Student: The target is an EndoU domain-containing protein from Glycomycetaceae: MNKPHNVSWSDLLHIVHGDPDNERKGGHMHGTGRPGKTEFPASWDEEDIAQALRAVATSPAVTHERPRGNWFADGQHRGVTIRAVVRSNGSIEAGWPLEGPGVKRNPR

The starting binder is a nanobody, numbered sequentially along its chain: QVQLQESGGGLVQPGGSLRLSCAASGSIGSIFSMGWYRQTPGNQRELVATIAVLDITNYADSLKGRFTISRENAENTVYLQMNSLKPEDTAIYYCKYLTMLPGGGINAYWGQGTQVTVSS

Co-folded model of the target and the binder:
């Protein structure tokens, strides 16, 4: 039985496209243009982003528990260093690229 | 059980236009996004455009202004309007639907592709 770190519809929408009413939350797909946010490489679509987050959550290089009991899981996927936020139940709450080929950092 | 059917490809002169269509049949579930990709021989498939829930669109930077993605109000048909076509746009164009299960599973469905050839 596979036990992947799943991402819900609403969490994936937030991660890739962001919230319409809150430019400070999410929106990491290439071309979203949100101030202060990083963007995944232009060649990555929503499926690529979801797969990368699941891969990093499953096999992180570094983890860090946060005060709420969720976790940062940091790792590399296809040359991109990624931070995933994983809930205590294992689901992926958030994530973004930190650096790597094709990663863009939007000005604040 | 789910089948994607592309149409609208063909031969067109430089400067011309084509409209590609992709319809999904069968029980496809909840569609997260639909998109168009293209591939030339010897190269990786590249993203052309996507349209996600809430009609959020994304385009390859080099194609903005010439190509427009849209969908029918029903979720099962996506279109690509291609204007001002250039020989560089010659490729096989594929549609992709991305669906999500309630538990967070992700399924991708690809069409078989339709050839677009831009030549004088």

Tutor: All structures and binding effects here are predicted by computation, not measured.

Student: Is F32V, in the binder's CDR1, affinity-enhancing, affinity-reducing or neutral?

Tutor: Strongly affinity-reducing, by prediction. Phe32 nestles among the target's Trp9, Leu12, Leu13, Val16 and Glu46, and with valine no reliable binding arrangement emerges. The shorter side chain probably cannot fill this largely hydrophobic patch. The starting design remains the current lead.

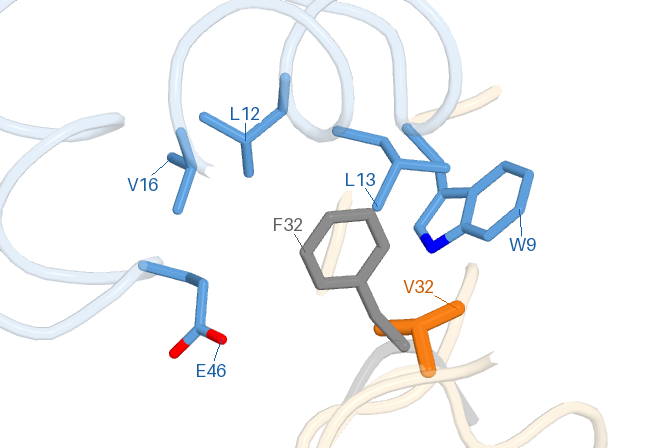
F32V beside the target's Trp9, Leu12, Leu13, Val16 and Glu46, with the old side chain gray, the new one orange and target residues blue. These views use one predicted model apiece and draw its polar contacts as dashes; the text counts only contacts that most of the models share.

Student: How does S30L, also in CDR1, alter recognition of the target?

Tutor: Predicted recognition is essentially unchanged. Leucine rests against the target's Trp9 just as serine does, so extra hydrophobic bulk seems to add little here. Ser30 stays.

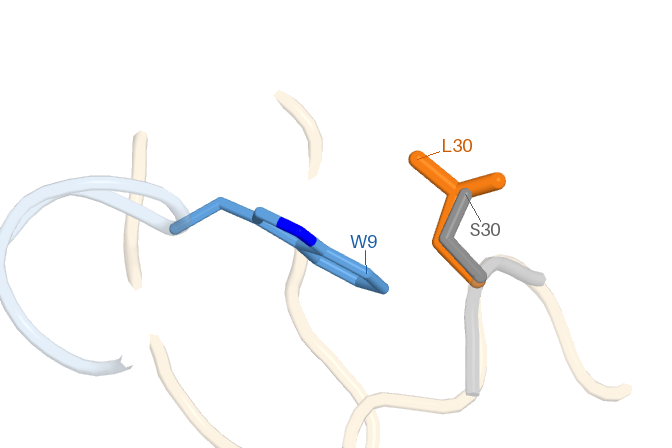
S30L with the target's Trp9.

Student: Imagine the current lead with only L54G, in CDR2. How would affinity compare?

Tutor: It is predicted to be far lower. Leu54 only grazes the target's Leu13, yet the glycine variant has no dependable docking position. So light a contact hardly explains the loss; glycine's flexibility may unsettle the loop.

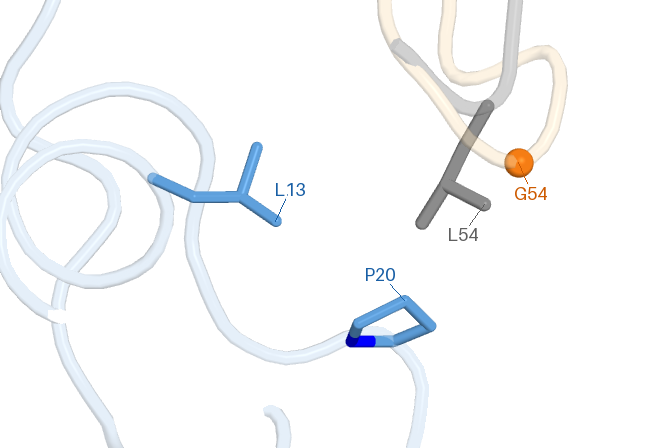
L54G near the target's Leu13 and Pro20.

Student: How would you categorise its neighbour's substitution, V53S?

Tutor: As sharply affinity-reducing in the model. Val53 lies against the target's Trp9 and Leu13, whereas serine leaves the complex uncertain. A small polar group is probably a poor partner for those nonpolar side chains.

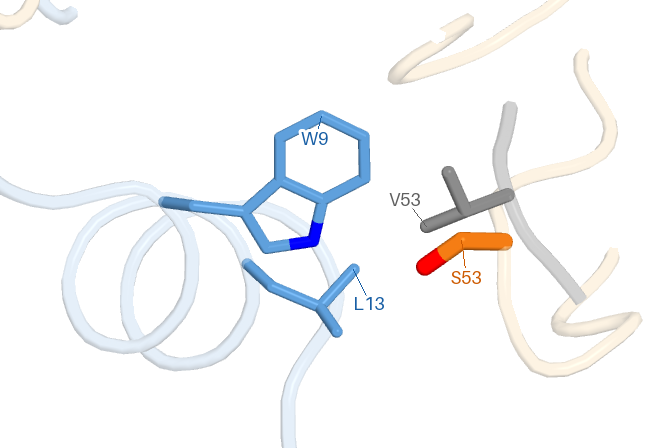
V53S with the target's Trp9 and Leu13.

Student: What does I106R, in CDR3, do to recognition?

Tutor: Modelled recognition stays about the same. Ile106 only brushes the target. Arginine hydrogen-bonds to the backbone of the target's Val7, touches Trp9 and Leu12, and forms a salt bridge with Glu47. However, it also nears the target's like-charged Arg54, and the binder shifts, with Phe32 trading the target's Val16 and Glu46 for His17. Gains and costs may cancel, and Ile106 stays.

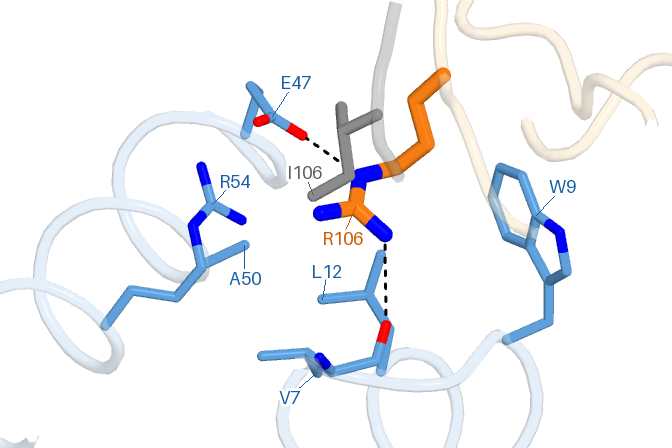
I106R among the target's Val7, Trp9, Leu12, Glu47, Ala50 and Arg54.

Student: Suppose we take I31P+A108S, in CDR1 and CDR3. How would affinity compare?

Tutor: Predicted affinity is lower. Ser108 hydrogen-bonds to the target's Glu47, which alanine only skims, but Pro31 loses isoleucine's faint contact with the target's Trp9. The binder moves, and its framework Tyr37 loses a hydrogen bond to the target's Asp45. This variant cannot separate the two substitutions, and neither is kept.

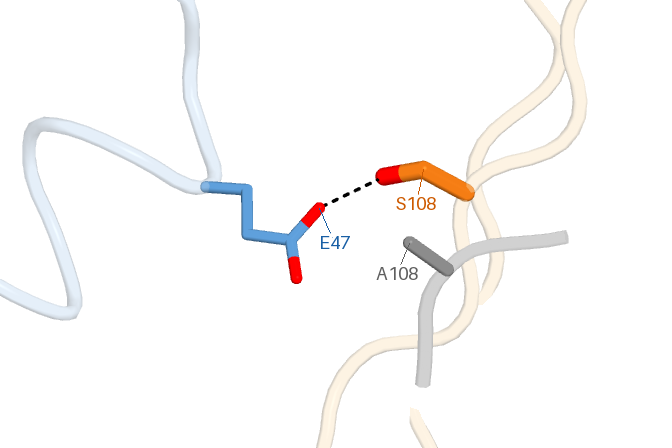
A108S with the target's Glu47.

Student: Which category does S33A, in CDR1, fall into?

Tutor: Affinity-neutral, as computed. Alanine sits against the target's Glu46 more closely than serine does, and the binder's Thr50 gains a hydrogen bond to that glutamate, while Phe32 loses touch with the target's Val16. The serine hydroxyl seems dispensable, but the current lead is unchanged.

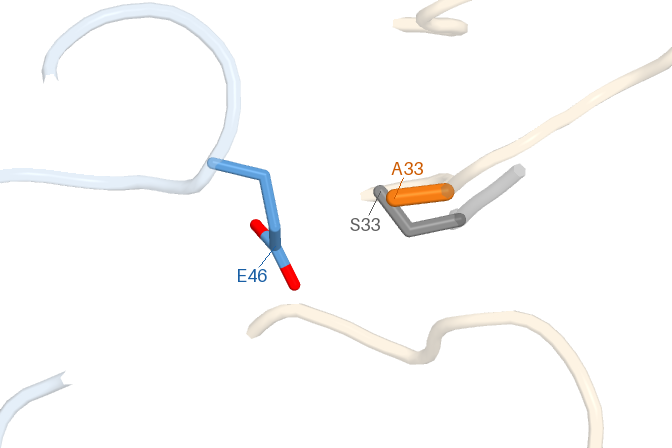
S33A with the target's Glu46.

Student: How does L54I+G103R, in CDR2 and CDR3, affect recognition?

Tutor: Recognition is predicted to change little. Ile54 makes fuller contact with the target's Leu13, while the binder's Val53 loses it. Arg103 retains glycine's hydrogen bond to the target's Asn6; that bond uses the backbone, which may explain the tolerance for so different a side chain. The pair is not carried forward.

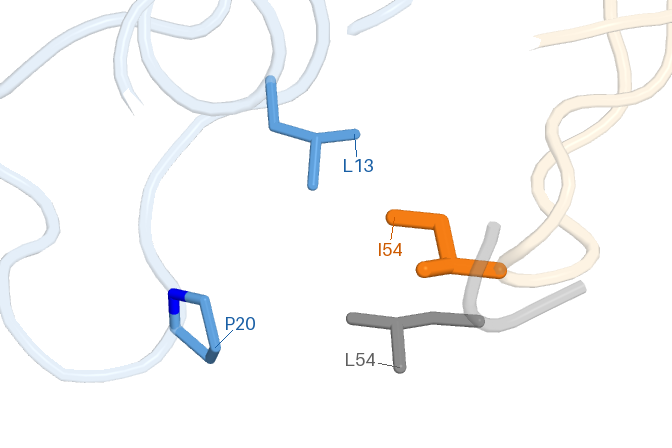
L54I near the target's Leu13 and Pro20.

Student: Picture a version with A52V+M100I, again in CDR2 and CDR3. What of its affinity?

Tutor: Predicted affinity is far higher, making this the current lead. Val52 keeps alanine's contact with the target's His17. Ile100 keeps methionine's contacts with the target's Trp9 and Leu12 but gives up Ser8. The binder's Ile31 gains a backbone hydrogen bond to Trp9, and its Thr50 gains a hydrogen bond to the target's Glu46, although some other contacts lapse. Compact, branched side chains may seat the loops better, but neither substitution can be credited alone.

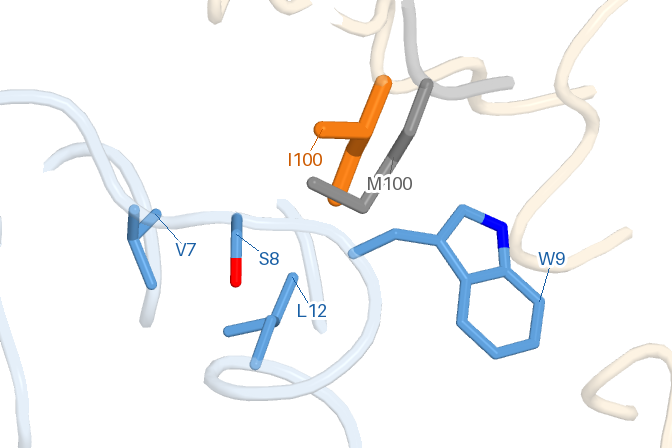
M100I beside the target's Val7, Ser8, Trp9 and Leu12.

Student: How would you classify I56L+K96Y, in the same two loops?

Tutor: Heavily affinity-reducing, according to the prediction, with no trustworthy placement on the target. In the current lead, Ile56 touches the target's His17, and Lys96 forms salt bridges with the target's Asp45 and Glu47. Uncharged tyrosine cannot replace those bridges, a plausible cause, though Leu56 may contribute.

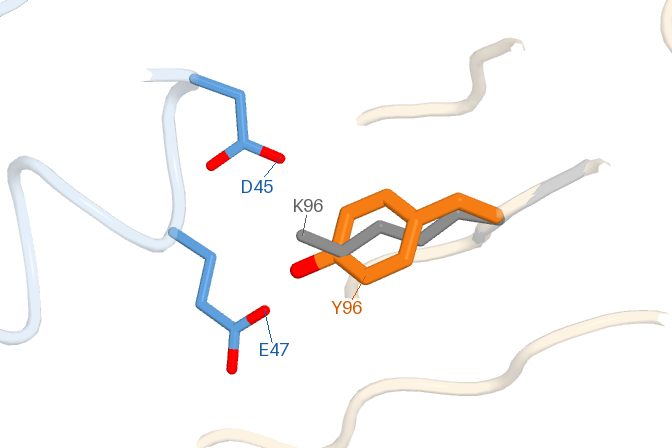
K96Y, with the variant laid onto the earlier design's pose, beside the target's Asp45 and Glu47.

Student: What happens to recognition with T50K+I56Y, both in CDR2?

Tutor: Modelled recognition worsens greatly, and the binder's position becomes uncertain. Thr50 hydrogen-bonds to the target's Glu46, while Ile56 leans on the target's His17. Both replacements are larger and might crowd the interface, but their effects are entangled here.

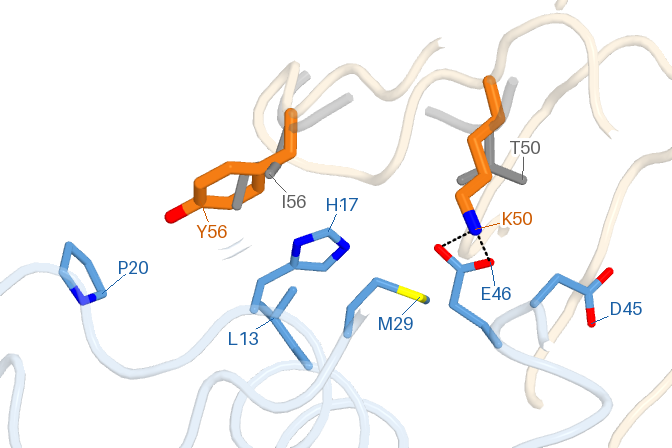
T50K+I56Y near the target's Leu13, His17, Pro20, Met29, Asp45 and Glu46.

Student: Imagine I31P by itself on the current lead. How would affinity compare?

Tutor: The prediction is far lower affinity, without a credible bound structure. Ile31 makes a backbone hydrogen bond to the target's Trp9. Proline lacks an amide hydrogen and constrains the backbone, so it may disrupt that bond or reshape CDR1. Distortion would also fit the earlier decline with I31P+A108S.

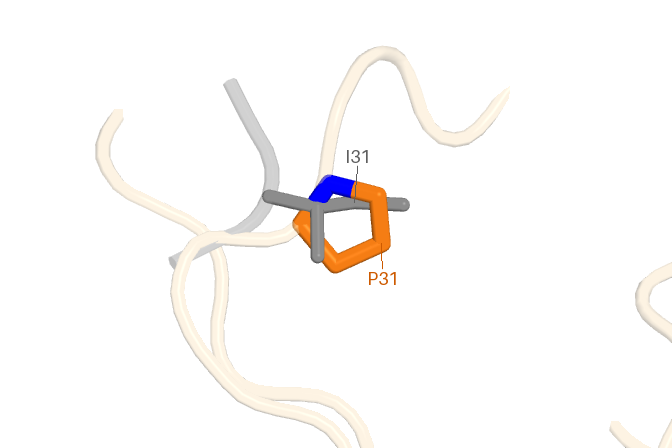
I31P, with the variant laid onto the earlier design's pose and no target residue close enough to be drawn.

Student: Where does S30M+V52W, in CDR1 and CDR2, fall?

Tutor: It is computed to be strongly affinity-reducing, and no convincing complex results. Ser30 now only skims the target's Trp9, while Val52 meets the target's His17. Since leucine is tolerated at binder position 30 in the starting design, bulky Trp52 is the likelier problem, though that remains an inference.

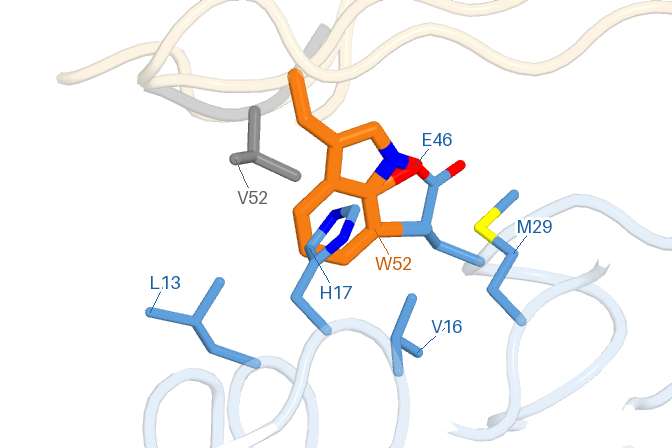
V52W among the target's Leu13, Val16, His17, Met29 and Glu46.

Student: How does L98F, in CDR3, change recognition?

Tutor: Predicted recognition improves, and this variant becomes the current lead. Phenylalanine preserves leucine's contacts with the target's Glu46 and Glu47 and also reaches Leu12. Its ring probably spans the gap between the glutamates' carbon chains and the hydrophobic patch.

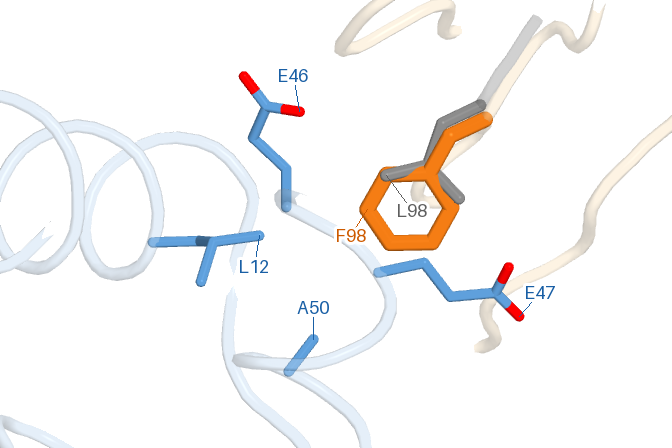
L98F with the target's Leu12, Glu46, Glu47 and Ala50.

Student: Suppose the only difference from the current lead is T50K. How would affinity compare?

Tutor: It is expected to be far lower. Lysine replaces threonine's hydrogen bond to the target's Glu46 with a salt bridge. But the binder's Tyr37 and Leu47 lose their close fit against the target's Asp45, and its Asn58 loses the target's Met29. Despite some new contacts elsewhere, the long side chain probably disturbs more than its charge repays. That could also account for the result with T50K+I56Y.

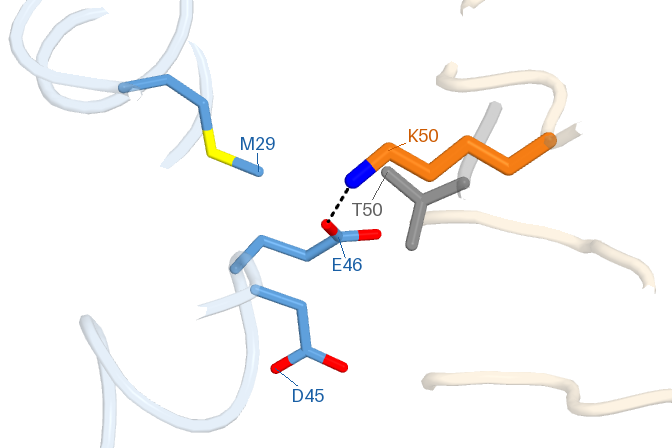
T50K beside the target's Met29, Asp45 and Glu46.

Student: How would you categorise F98L+I100F, both in CDR3?

Tutor: Affinity-reducing, by prediction. Leu98 no longer reaches the target's Leu12. Phe100 keeps isoleucine's contacts with the target's Trp9 and Leu12 and adds Ser8, while the binder's Ile106 loses the target's Arg54. Undoing L98F may be enough to explain the decline, so Phe100's own effect is unclear. The current lead stands.

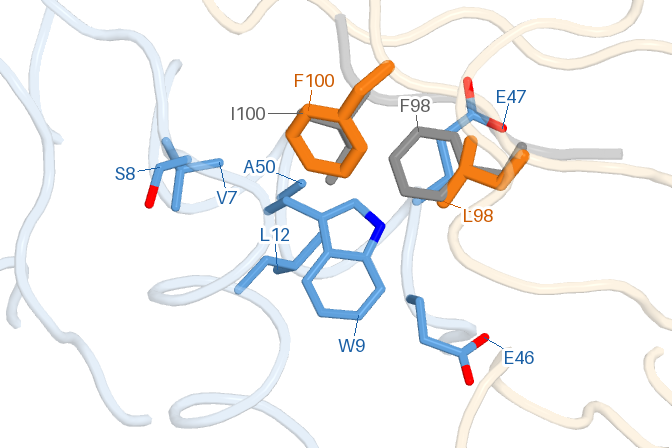
F98L+I100F near the target's Val7, Ser8, Trp9, Leu12, Glu46, Glu47 and Ala50.

Student: Which design is best overall?

Tutor: The one carrying A52V+L98F+M100I. Its interface is modelled with confidence, and it is predicted to bind far better than the starting design.

Its sequence is: QVQLQESGGGLVQPGGSLRLSCAASGSIGSIFSMGWYRQTPGNQRELVATIVVLDITNYADSLKGRFTISRENAENTVYLQMNSLKPEDTAIYYCKYFTILPGGGINAYWGQGTQVTVSS

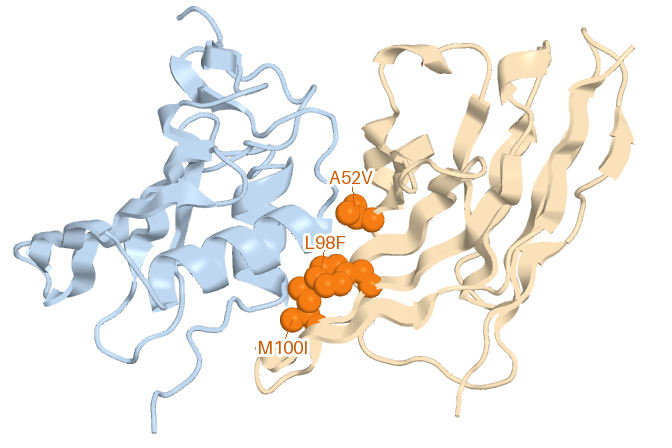
The whole final complex, with the target pale blue, the binder pale orange and side chains that differ from the start as orange spheres.

Student: So what does this target want from a binder?

Tutor: The predictions favor hydrophobic cover for the target's helical Trp9, Leu12 and Leu13. The binder supplies it with aromatic Phe32 and Phe98, and aliphatic Val53, Leu54 and Ile100; isoleucine also appears acceptable at position 54. Against the target's His17, they favor modest nonpolar side chains, the binder's Val52 and Ile56, though the evidence there comes from paired substitutions.

The target's acidic Asp45, Glu46 and Glu47 appear to want precisely placed partners: a positive Lys96 between Asp45 and Glu47, a short, hydrogen-bonding Thr50 at Glu46, and framework Tyr37 at Asp45. Binder positions 30, 33, 103 and 106 look more tolerant.

The predictions argue against shrinking the binder's Phe32, making position 53 polar, or placing glycine at 54, proline at 31 or lysine at 50. Less certainly, they disfavor a large ring at 52 and loss of the charge at 96. A new salt bridge or hydrogen bond is not enough by itself: the favored designs also preserve the fit around it.